Q: The target is ribonuclease VapC from Actinomycetospora: MIVLDTNVVSDLARHRRPVALDDWIATEVDDIAVSAVSIAEVEAGIAIMPVGARREGVDGDVRFVVDDVLEGNVIDFDRAAAEQYGAVVAARRAAGRPISVPDAQIAAICRARGATLATRNTRDFEHTGVTVFDPSS

The starting minibinder is: QHRGYLFAITPFRHARKTILKNPGLSRAEKQAIADAALAEVRARLDAMDDDDDDDDYEEFIREGIEEQREQLQELVDQ

The two are predicted to dock like this:
Amino acid sequence: MIVLDTNVVSDLARHRRPVALDDWIATEVDDIAVSAVSIAEVEAGIAIMPVGARREGVDGDVRFVVDDVLEGNVIDFDRAAAEQYGAVVAARRAAGRPISVPDAQIAAICRARGATLATRNTRDFEHTGVTVFDPSS
Amino acid sequence: QHRGYLFAITPFRHARKTILKNPGLSRAEKQAIADAALAEVRARLDAMDDDDDDDDYEEFIREGIEEQREQLQELVDQ
């Protein structure tokens, strides 16, 4: 299973995006999911946009990505993920590389599921115990 | 035009996954899955409004779809 970080979901929702990202989506046979943490970040970003057609369009594009491209696969930050969170934070602190709460929660979800994380910010997830790659490179 | 290329190609992705995850499918069953995916792609292309006037983007979409169709047919033929 592959989990998309917030920036990859946002890229997929944009009108123009890297060709490599579209090629990867077309050929990837594993299930692709997004965390509820990333959905919350995207929803917050949409909610602060000015009301109007552009905000509605972005909202619709995100819903299409989640519901159609990802087949509605949303992964919660549940008890199993919560039990992985401390290891993520501790490993990053030991490396001198503090991690944000949303990124640590995303990493914890991936650890609990044995999932690979697709992100444009692979450095932000170093030392988390999560296999990461950039699908747009 | 919010949905563009991803809207058009996702039925091919779903067909590829179905074929690869079900090795017991006959060639005829694989072909039926591929044909259904192509029909859905064509329906989605028809639903995309021609009012969007970016000819280079339309050609990009058409070329990408033909490439995906060919790759799916190669999978059926294997």
């Amino acid at each position: 299973m592959i989990v998309l970080d917030t920036n990859v979901v946002s890229d997929l929702a944009r009108h123009r995006r890297p060709v490599a990202l579209d090629d990867w989506i077309a050929t990837e046979v594993d299930d692709i999911a997004v965390s509820a943490v990333s959905i919350a970040e995207v929803e917050a970003g949409i909610a602060i946009m000015p009301v109007g057609a552009r905000r509605e369009g972005v909202d619709g594009d995100v819903r299409f990505v989640v519901d159609d491209v990802l087949e509605g696969n949303v992964i919660d930050f549940d008890r199993a993920a919560a039990e992985q969170y401390g290891a993520v934070v501790a490993a990053r602190r030991a490396a001198g590389r503090p991690i944000s709460v949303p990124d640590a929660q995303i990493a914890a979800i991936c650890r609990a599921r044995g999932a690979t994380l697709a992100t444009r910010n692979t450095r932000d997830f170093e030392h988390t115990g999560v296999t990461v790659f950039d699908p747009s490179s | 035009q919010h949905r563009g290329y991803l809207f058009a190609i996702t039925p091919f992705r779903h067909a590829r996954k179905t074929i690869l995850k079900n090795p017991g499918l006959s060639r005829a069953e694989k072909q039926a899955i591929a044909d259904a995916a192509l029909a859905e792609v064509r329906a989605r292309l028809d639903a995309m409004d021609d009012d969007d006037d970016d000819d280079d983007y339309e050609e990009f979409i058409r070329e990408g779809i033909e490439e995906q169709r060919e790759q799916l047919q190669e999978l059926v033929d294997q």

A: All the structures and binding effects here come from a prediction model, not from laboratory measurement.

Q: What's the binding verdict on the first trial, p.Tyr5Phe with p.Phe60Tyr?

A: Favorable: stronger predicted binding. The starting binder has no reliable placement. Now Phe5, in its first helix, rests against target Asp22 and Ala26, while Tyr60, in its third, grazes target Val19, Asp22 and Asp23. Either change could be responsible. This becomes the template, the best design so far, on which trials are built and against which they are judged.

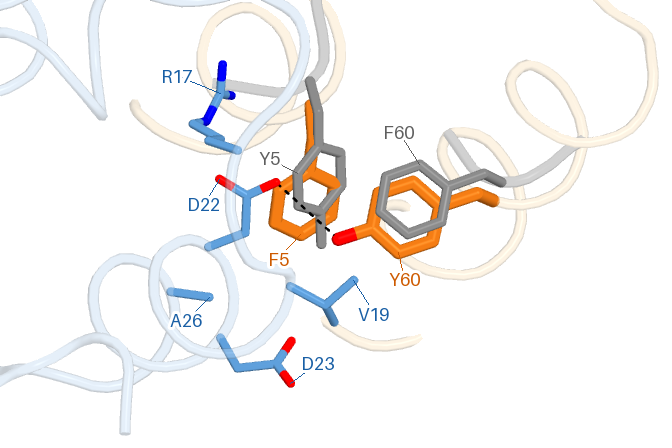
Binder changes p.Tyr5Phe and p.Phe60Tyr near target Asp22 and Ala26, with old side chains gray, new ones orange and target residues blue. Each close-up shows one of several predicted models, with close polar atoms joined by dashes; the text goes by what most predictions agree on, which may be fewer bonds.

Q: Is binding better after p.Gln68Asn and p.Gln71Leu, or not?

A: Better, the model says, and both are kept. The contacts don't explain it. In the third helix, the shorter Asn68 only brushes target Ala26, where glutamine sat snugly, and position 71 makes no lasting contact either way. Binder Arg3 and Arg13 even lose hydrogen bonds to the backbone of target Gly60 and Val69, respectively.

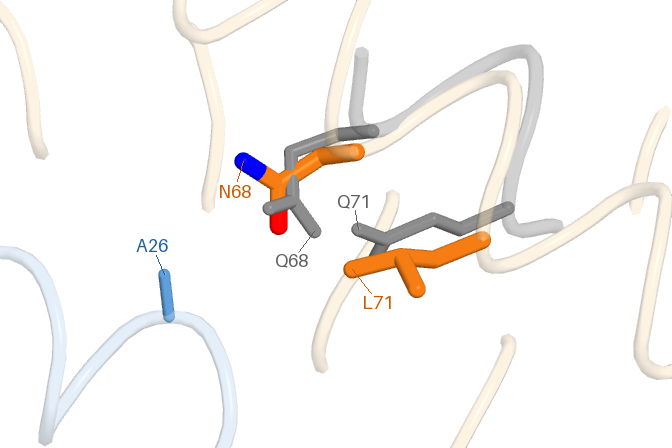
The changes p.Gln68Asn and p.Gln71Leu, with target Ala26.

Q: Would p.Phe7Tyr with p.Arg13Asn hurt the binder's grip?

A: No, the pair is predicted to improve it, and joins the template. Either ring at position 7 lies against target Phe64. Arg13 hydrogen-bonds to the backbone of target Ile25, Glu28 and Asp30 and pairs with Glu71, whereas the compact Asn13 bonds to the backbone of Ala26 and Glu28. Binder Lys17 loses its salt bridges, but His14 and Arg16 gain backbone bonds to target Val69 and Thr27, respectively. Perhaps the shorter side chain lets the first helix settle better.

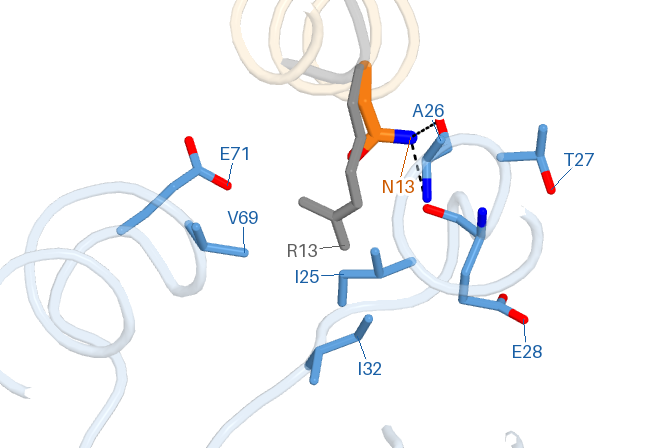
The change p.Arg13Asn, with target Ile25, Ala26, Glu28 and Glu71.

Q: Would the binder bind better or worse after p.Phe5Asp and p.Tyr60Asn?

A: Far worse, by prediction, so the template stays. Phe5's contact with target Asp22 and Ala26 and Tyr60's hydrogen bond to Asp22 give way to an uncertain placement. Losing both rings may matter, as may bringing a negative charge near Asp22.

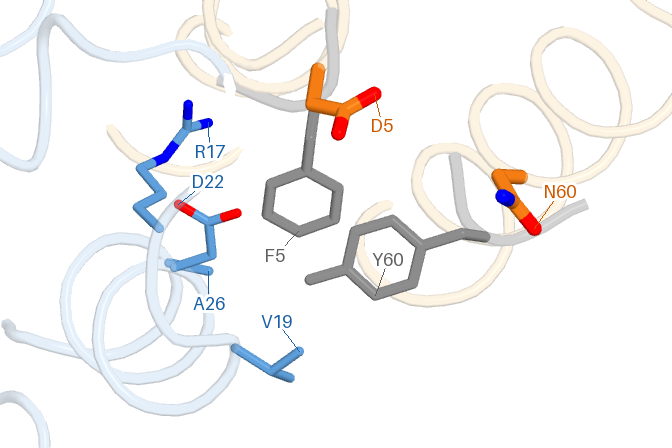
The changes p.Phe5Asp and p.Tyr60Asn, with target Asp22 and Ala26.

Q: Can you tell me whether binding gets worse or better with p.Arg16Thr and p.Asn68Lys?

A: Much worse, most likely, with no dependable model of the complex. Binder Arg16 bonds to target Thr27's backbone and leans on Val29, which threonine may be too short to do. Lysine might also crowd the spot where Asn68 skims target Ala26 and Thr27.

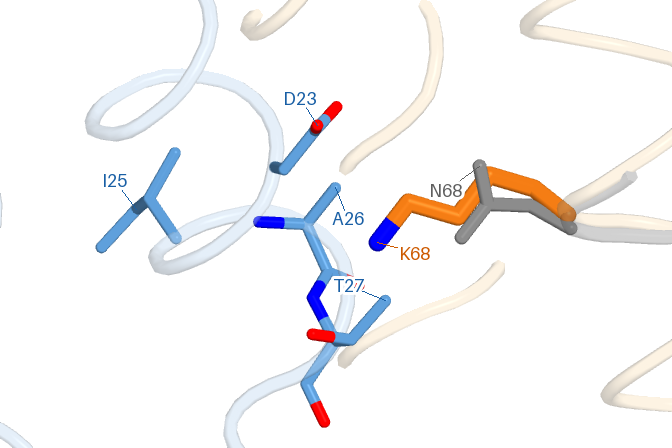
The change p.Asn68Lys overlaid on the template's pose, near target Ala26 and Thr27.

Q: Does p.Asn13Arg with p.Glu74Ala favor binding or disfavor it?

A: It disfavors it in the model. Arg13 regains its earlier backbone bonds and binder Lys17 its salt bridges, but His14 and Arg16 lose their bonds to target Val69 and Thr27. Position 74 stays off the interface, so I suspect the arginine, which would fit the earlier gain with asparagine.

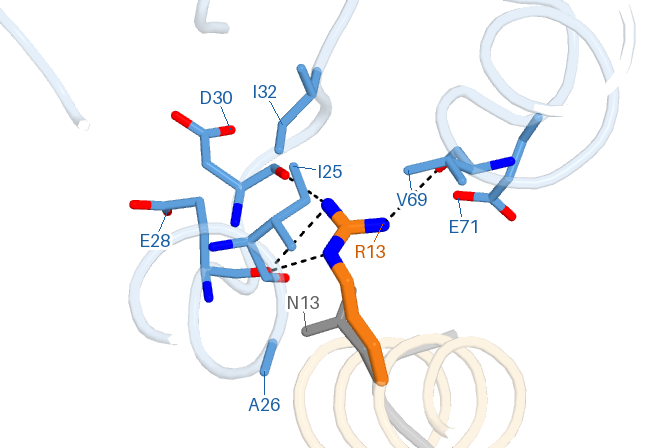
The change p.Asn13Arg, with target Ile25, Ala26, Glu28 and Asp30.

Q: What's the verdict on p.Tyr7Met with p.Arg44Gln?

A: Unfavorable: much weaker predicted binding. Met7 still meets target Phe64, but neutral Gln44, in the second helix, cannot keep arginine's salt bridge to target Asp68. Binder His14 also slips off target Val69. A new bridge from binder Arg3 to target Asp61 apparently doesn't compensate.

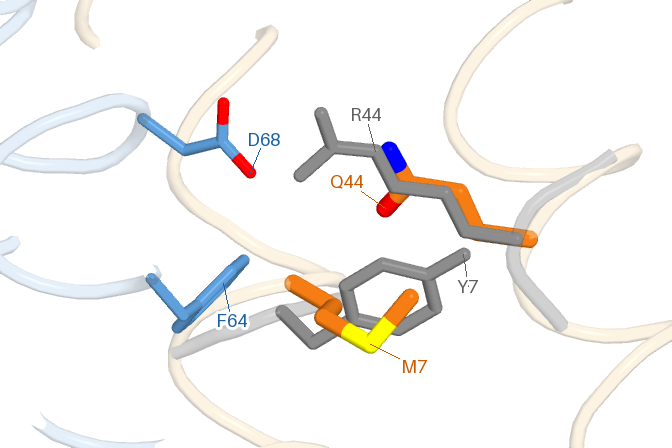
The changes p.Tyr7Met and p.Arg44Gln, with target Phe64 and Asp68.

Q: Is binding better after p.Arg3Phe and p.Phe5Trp, or not?

A: Not better. It's predicted to be far worse. In the opening loop, Phe3 extends arginine's contact with target Phe64 to Ala13, Asp61 and Val65. But Trp5 only grazes the target, binder Leu6 leaves target Arg17 and Phe64, and Asn13 loses its bond to target Ala26. The bulkier rings may dislodge the first helix.

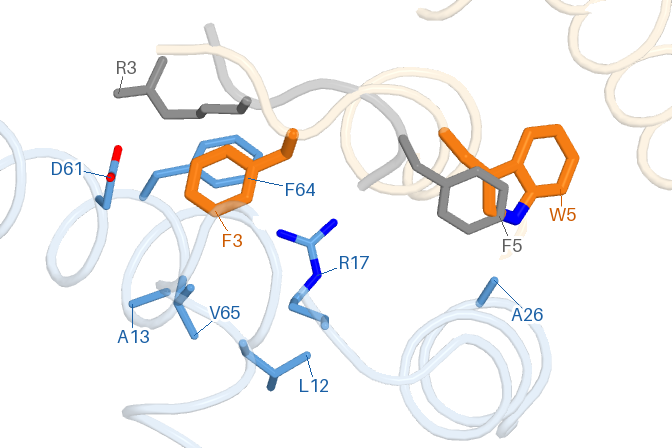
The changes p.Arg3Phe and p.Phe5Trp, with target Ala13, Ala26 and Phe64.

Q: Would p.Lys17Arg with p.Arg44Asn hurt the grip?

A: Yes, it is expected to weaken binding greatly, and the pose becomes unreliable. Binder Lys17 lies against target Val29, and arginine preserves its charge. Asn44 removes the charge that pairs with target Asp68, making it the likelier cause.

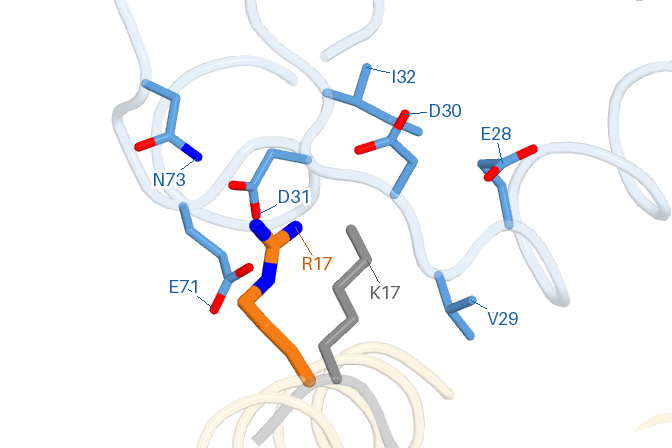
The change p.Lys17Arg overlaid on the template's pose, near target Val29 and Glu71.

Q: Would the binder bind better or worse after p.Asp53Ile?

A: Far worse, apparently: the model can no longer place it with confidence. Binder Asp53 sits in an acidic loop with no lasting hold on the target, so contacts offer no explanation. A branched, hydrophobic residue might disturb the loop's shape.

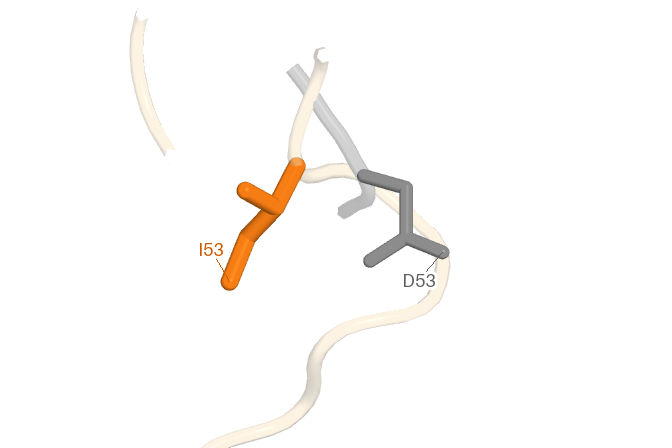
The change p.Asp53Ile overlaid on the template's pose, with no target residue close enough to show.

Q: Does binding get worse or better with p.Tyr60Leu?

A: Much worse, most likely. Leucine has no hydroxyl to bond with target Asp22 and falls out of contact. The first helix's contacts shift too: binder Thr10 gains a bond to target Asp68, while Asn13 loses its bond to Ala26 and His14 its contact with Val69. As a lone change, this shows that the prediction depends on Tyr60.

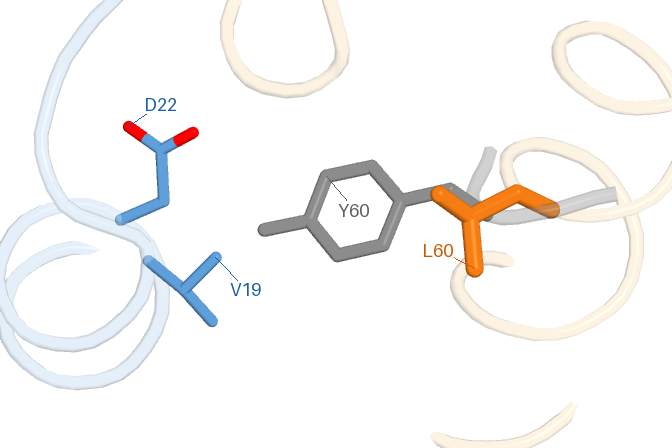
The change p.Tyr60Leu, with target Val19 and Asp22.

Q: Does p.His2Glu with p.Phe5Met favor binding or disfavor it?

A: It strongly disfavors it in the prediction, leaving the docking uncertain. Binder His2 only brushes target His15, whereas Phe5 sits firmly against target Asp22 and Ala26. Flexible methionine may be a poor substitute for that flat ring, though the glutamate could contribute.

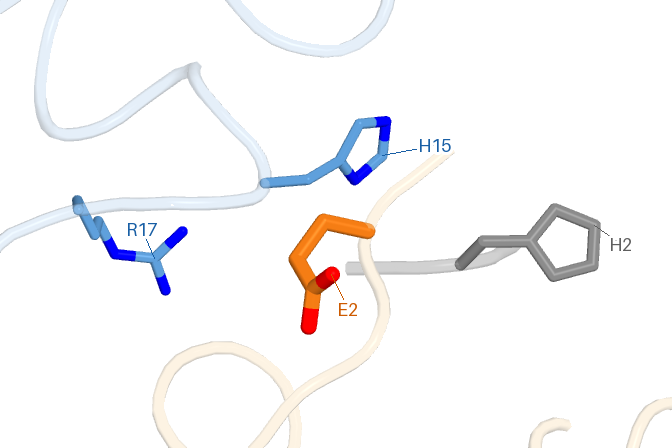
The change p.His2Glu, with target His15 and Arg17.

Q: What's the verdict on p.Lys17Gly with p.Tyr60Arg?

A: Unfavorable: far weaker computed binding, with no settled pose. Glycine removes the side chain touching target Val29 and tends to loosen helices. Arginine could in principle pair with target Asp22, but gives up tyrosine's ring and hydroxyl.

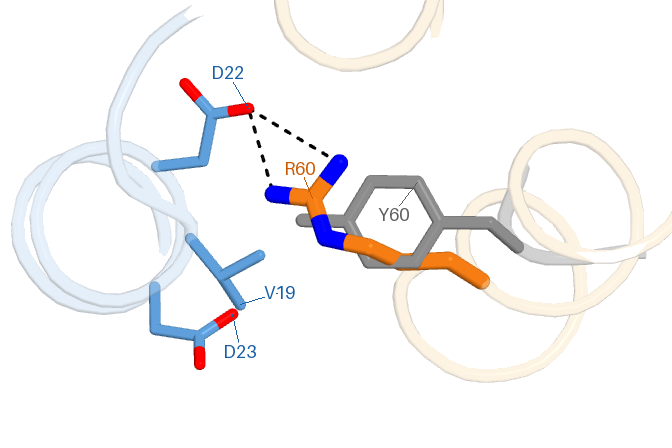
The change p.Tyr60Arg, with target Val19, Asp22 and Asp23.

Q: Is binding better after p.Leu6Phe, or not?

A: It's predicted to be much worse, and the placement becomes doubtful. Binder Leu6 nestles among target Leu12, Arg17, Phe64 and Val69. Phenylalanine is also hydrophobic, but is probably too large and rigid for that pocket.

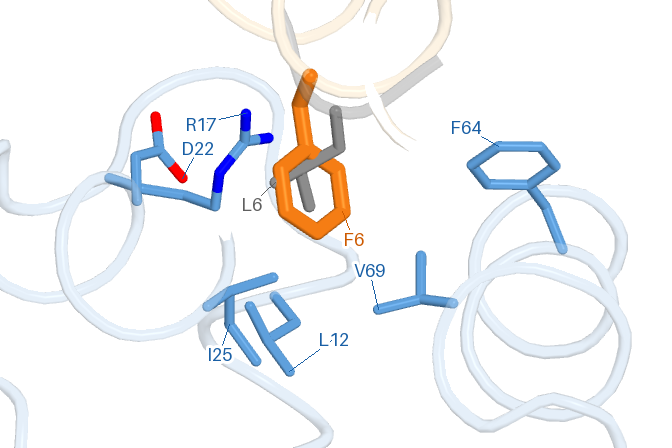
The change p.Leu6Phe, with target Leu12, Arg17, Phe64 and Val69.

Q: Would p.Lys17Met with p.Leu20Lys hurt the grip?

A: Yes, severely, according to the model, which finds no convincing complex. Both original residues lie against target Val29. The pair removes a positive charge near an acidic loop and puts one where leucine gives hydrophobic cover. Either could be costly.

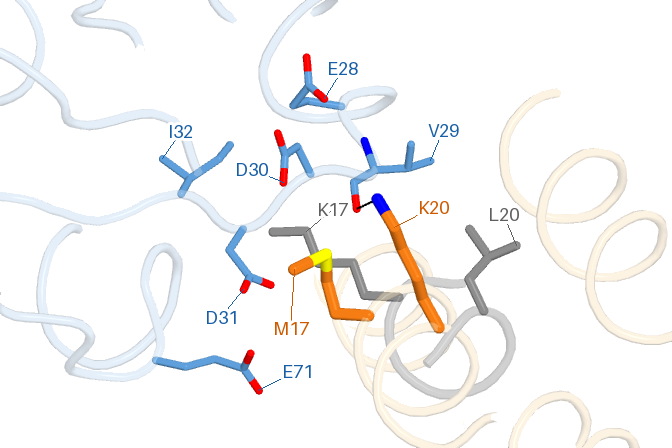
The changes p.Lys17Met and p.Leu20Lys, with target Val29, Asp31 and Glu71.

Q: Would the binder bind better or worse after p.Arg16Glu and p.Lys17Pro?

A: Far worse, by prediction, with no trustworthy pose. Both original residues touch target Val29, and Arg16 bonds to Thr27's backbone. Glutamate cannot donate that hydrogen bond and faces an acidic region, while proline probably distorts the first helix.

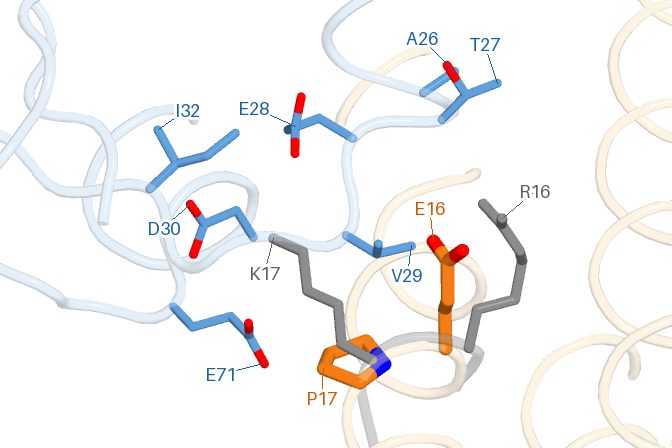
The changes p.Arg16Glu and p.Lys17Pro overlaid on the template's pose, near target Thr27 and Val29.

Q: Does binding get worse or better with p.Leu20Phe and p.Tyr60Lys?

A: Much worse, most likely. Phe20 keeps the contact with target Val29, and Lys60 replaces tyrosine's hydrogen bond to target Asp22 with a salt bridge. Yet binder His14 loses touch with target Val69, as it does with Leu60. Opposite charge may be no substitute for tyrosine's shape, though Phe20 could share the blame.

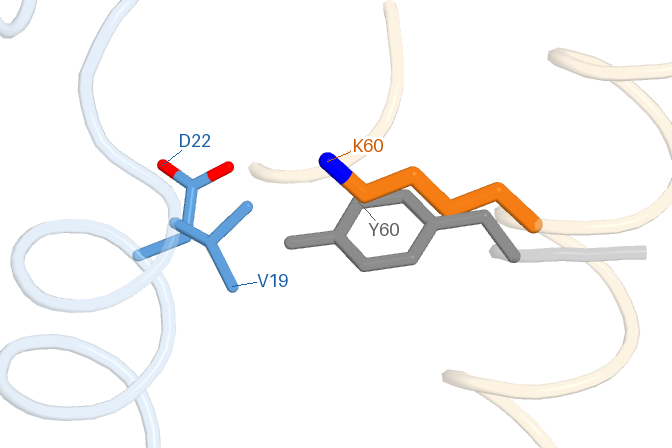
The change p.Tyr60Lys, with target Val19 and Asp22.

Q: Does p.Ile9Thr with p.Lys17Arg favor binding or disfavor it?

A: Neither, the prediction suggests, so the template stays. Thr9 has a lighter contact with target Ala26 than isoleucine does. Arg17 stays on target Val29, adding backbone bonds to Glu28 and Asp30 and a salt bridge to Glu71. The effects may cancel. Arginine seems tolerable here, which points again to p.Arg44Asn in the earlier pairing.

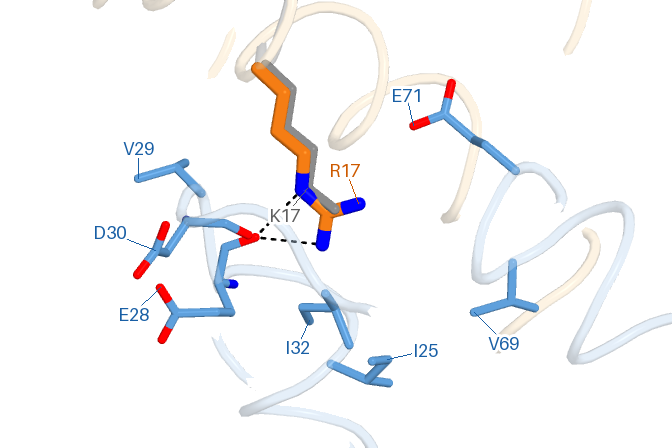
The change p.Lys17Arg, with target Glu28, Val29, Asp30 and Glu71.

Q: What's the verdict on p.Glu66Arg?

A: Favorable: stronger predicted binding, and the change is kept. Neither residue at this third-helix position holds the target, so contacts don't account for it. Reducing the binder's negative charge might help against an acidic surface.

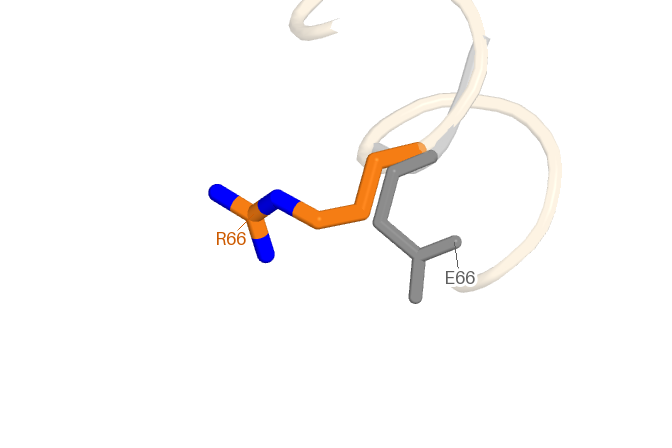
The change p.Glu66Arg, with no target residue close enough to show.

Q: Which design comes out best overall?

A: That one, with a confidently modelled interface and far better predicted binding than the start. It carries p.Tyr5Phe, p.Phe7Tyr, p.Arg13Asn, p.Phe60Tyr, p.Glu66Arg, p.Gln68Asn and p.Gln71Leu.

Its sequence is: QHRGFLYAITPFNHARKTILKNPGLSRAEKQAIADAALAEVRARLDAMDDDDDDDDYEEYIREGIRENRELLQELVDQ

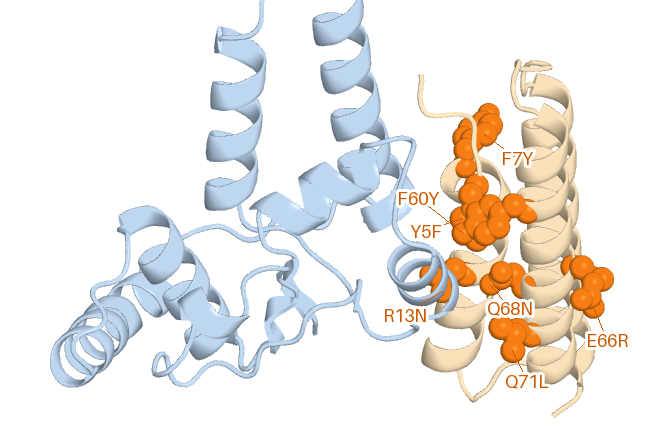
The final complex, with the target pale blue, the binder pale orange and side chains that differ from the start as orange spheres.

Q: What does this target want from a binder?

A: The predictions favor a first helix with closely fitted side chains: leucine at 6 in the pocket of target Leu12, Arg17, Phe64 and Val69, tyrosine at 7 against Phe64, and phenylalanine at 5 and isoleucine at 9 against Ala26. Further along, they favor hydrogen-bond donors for the target's backbone, namely Asn13, His14 and Arg16. Binder Leu20 and a long, positive residue at 17 cover target Val29, while binder Lys21 pairs with target Asp31. From the other helices, Arg44 pairs with target Asp68 and Tyr60 bonds to target Asp22.

Lone changes argue against phenylalanine at 6, leucine at 60 and isoleucine at 53, and support arginine at 66. Paired changes, less conclusively, argue against replacing Phe5 or Arg16, removing the charge at 44, returning to arginine at 13, and putting glycine or proline at 17. Extra salt bridges alone don't ensure better predicted binding, and the fit of the first helix appears to matter more.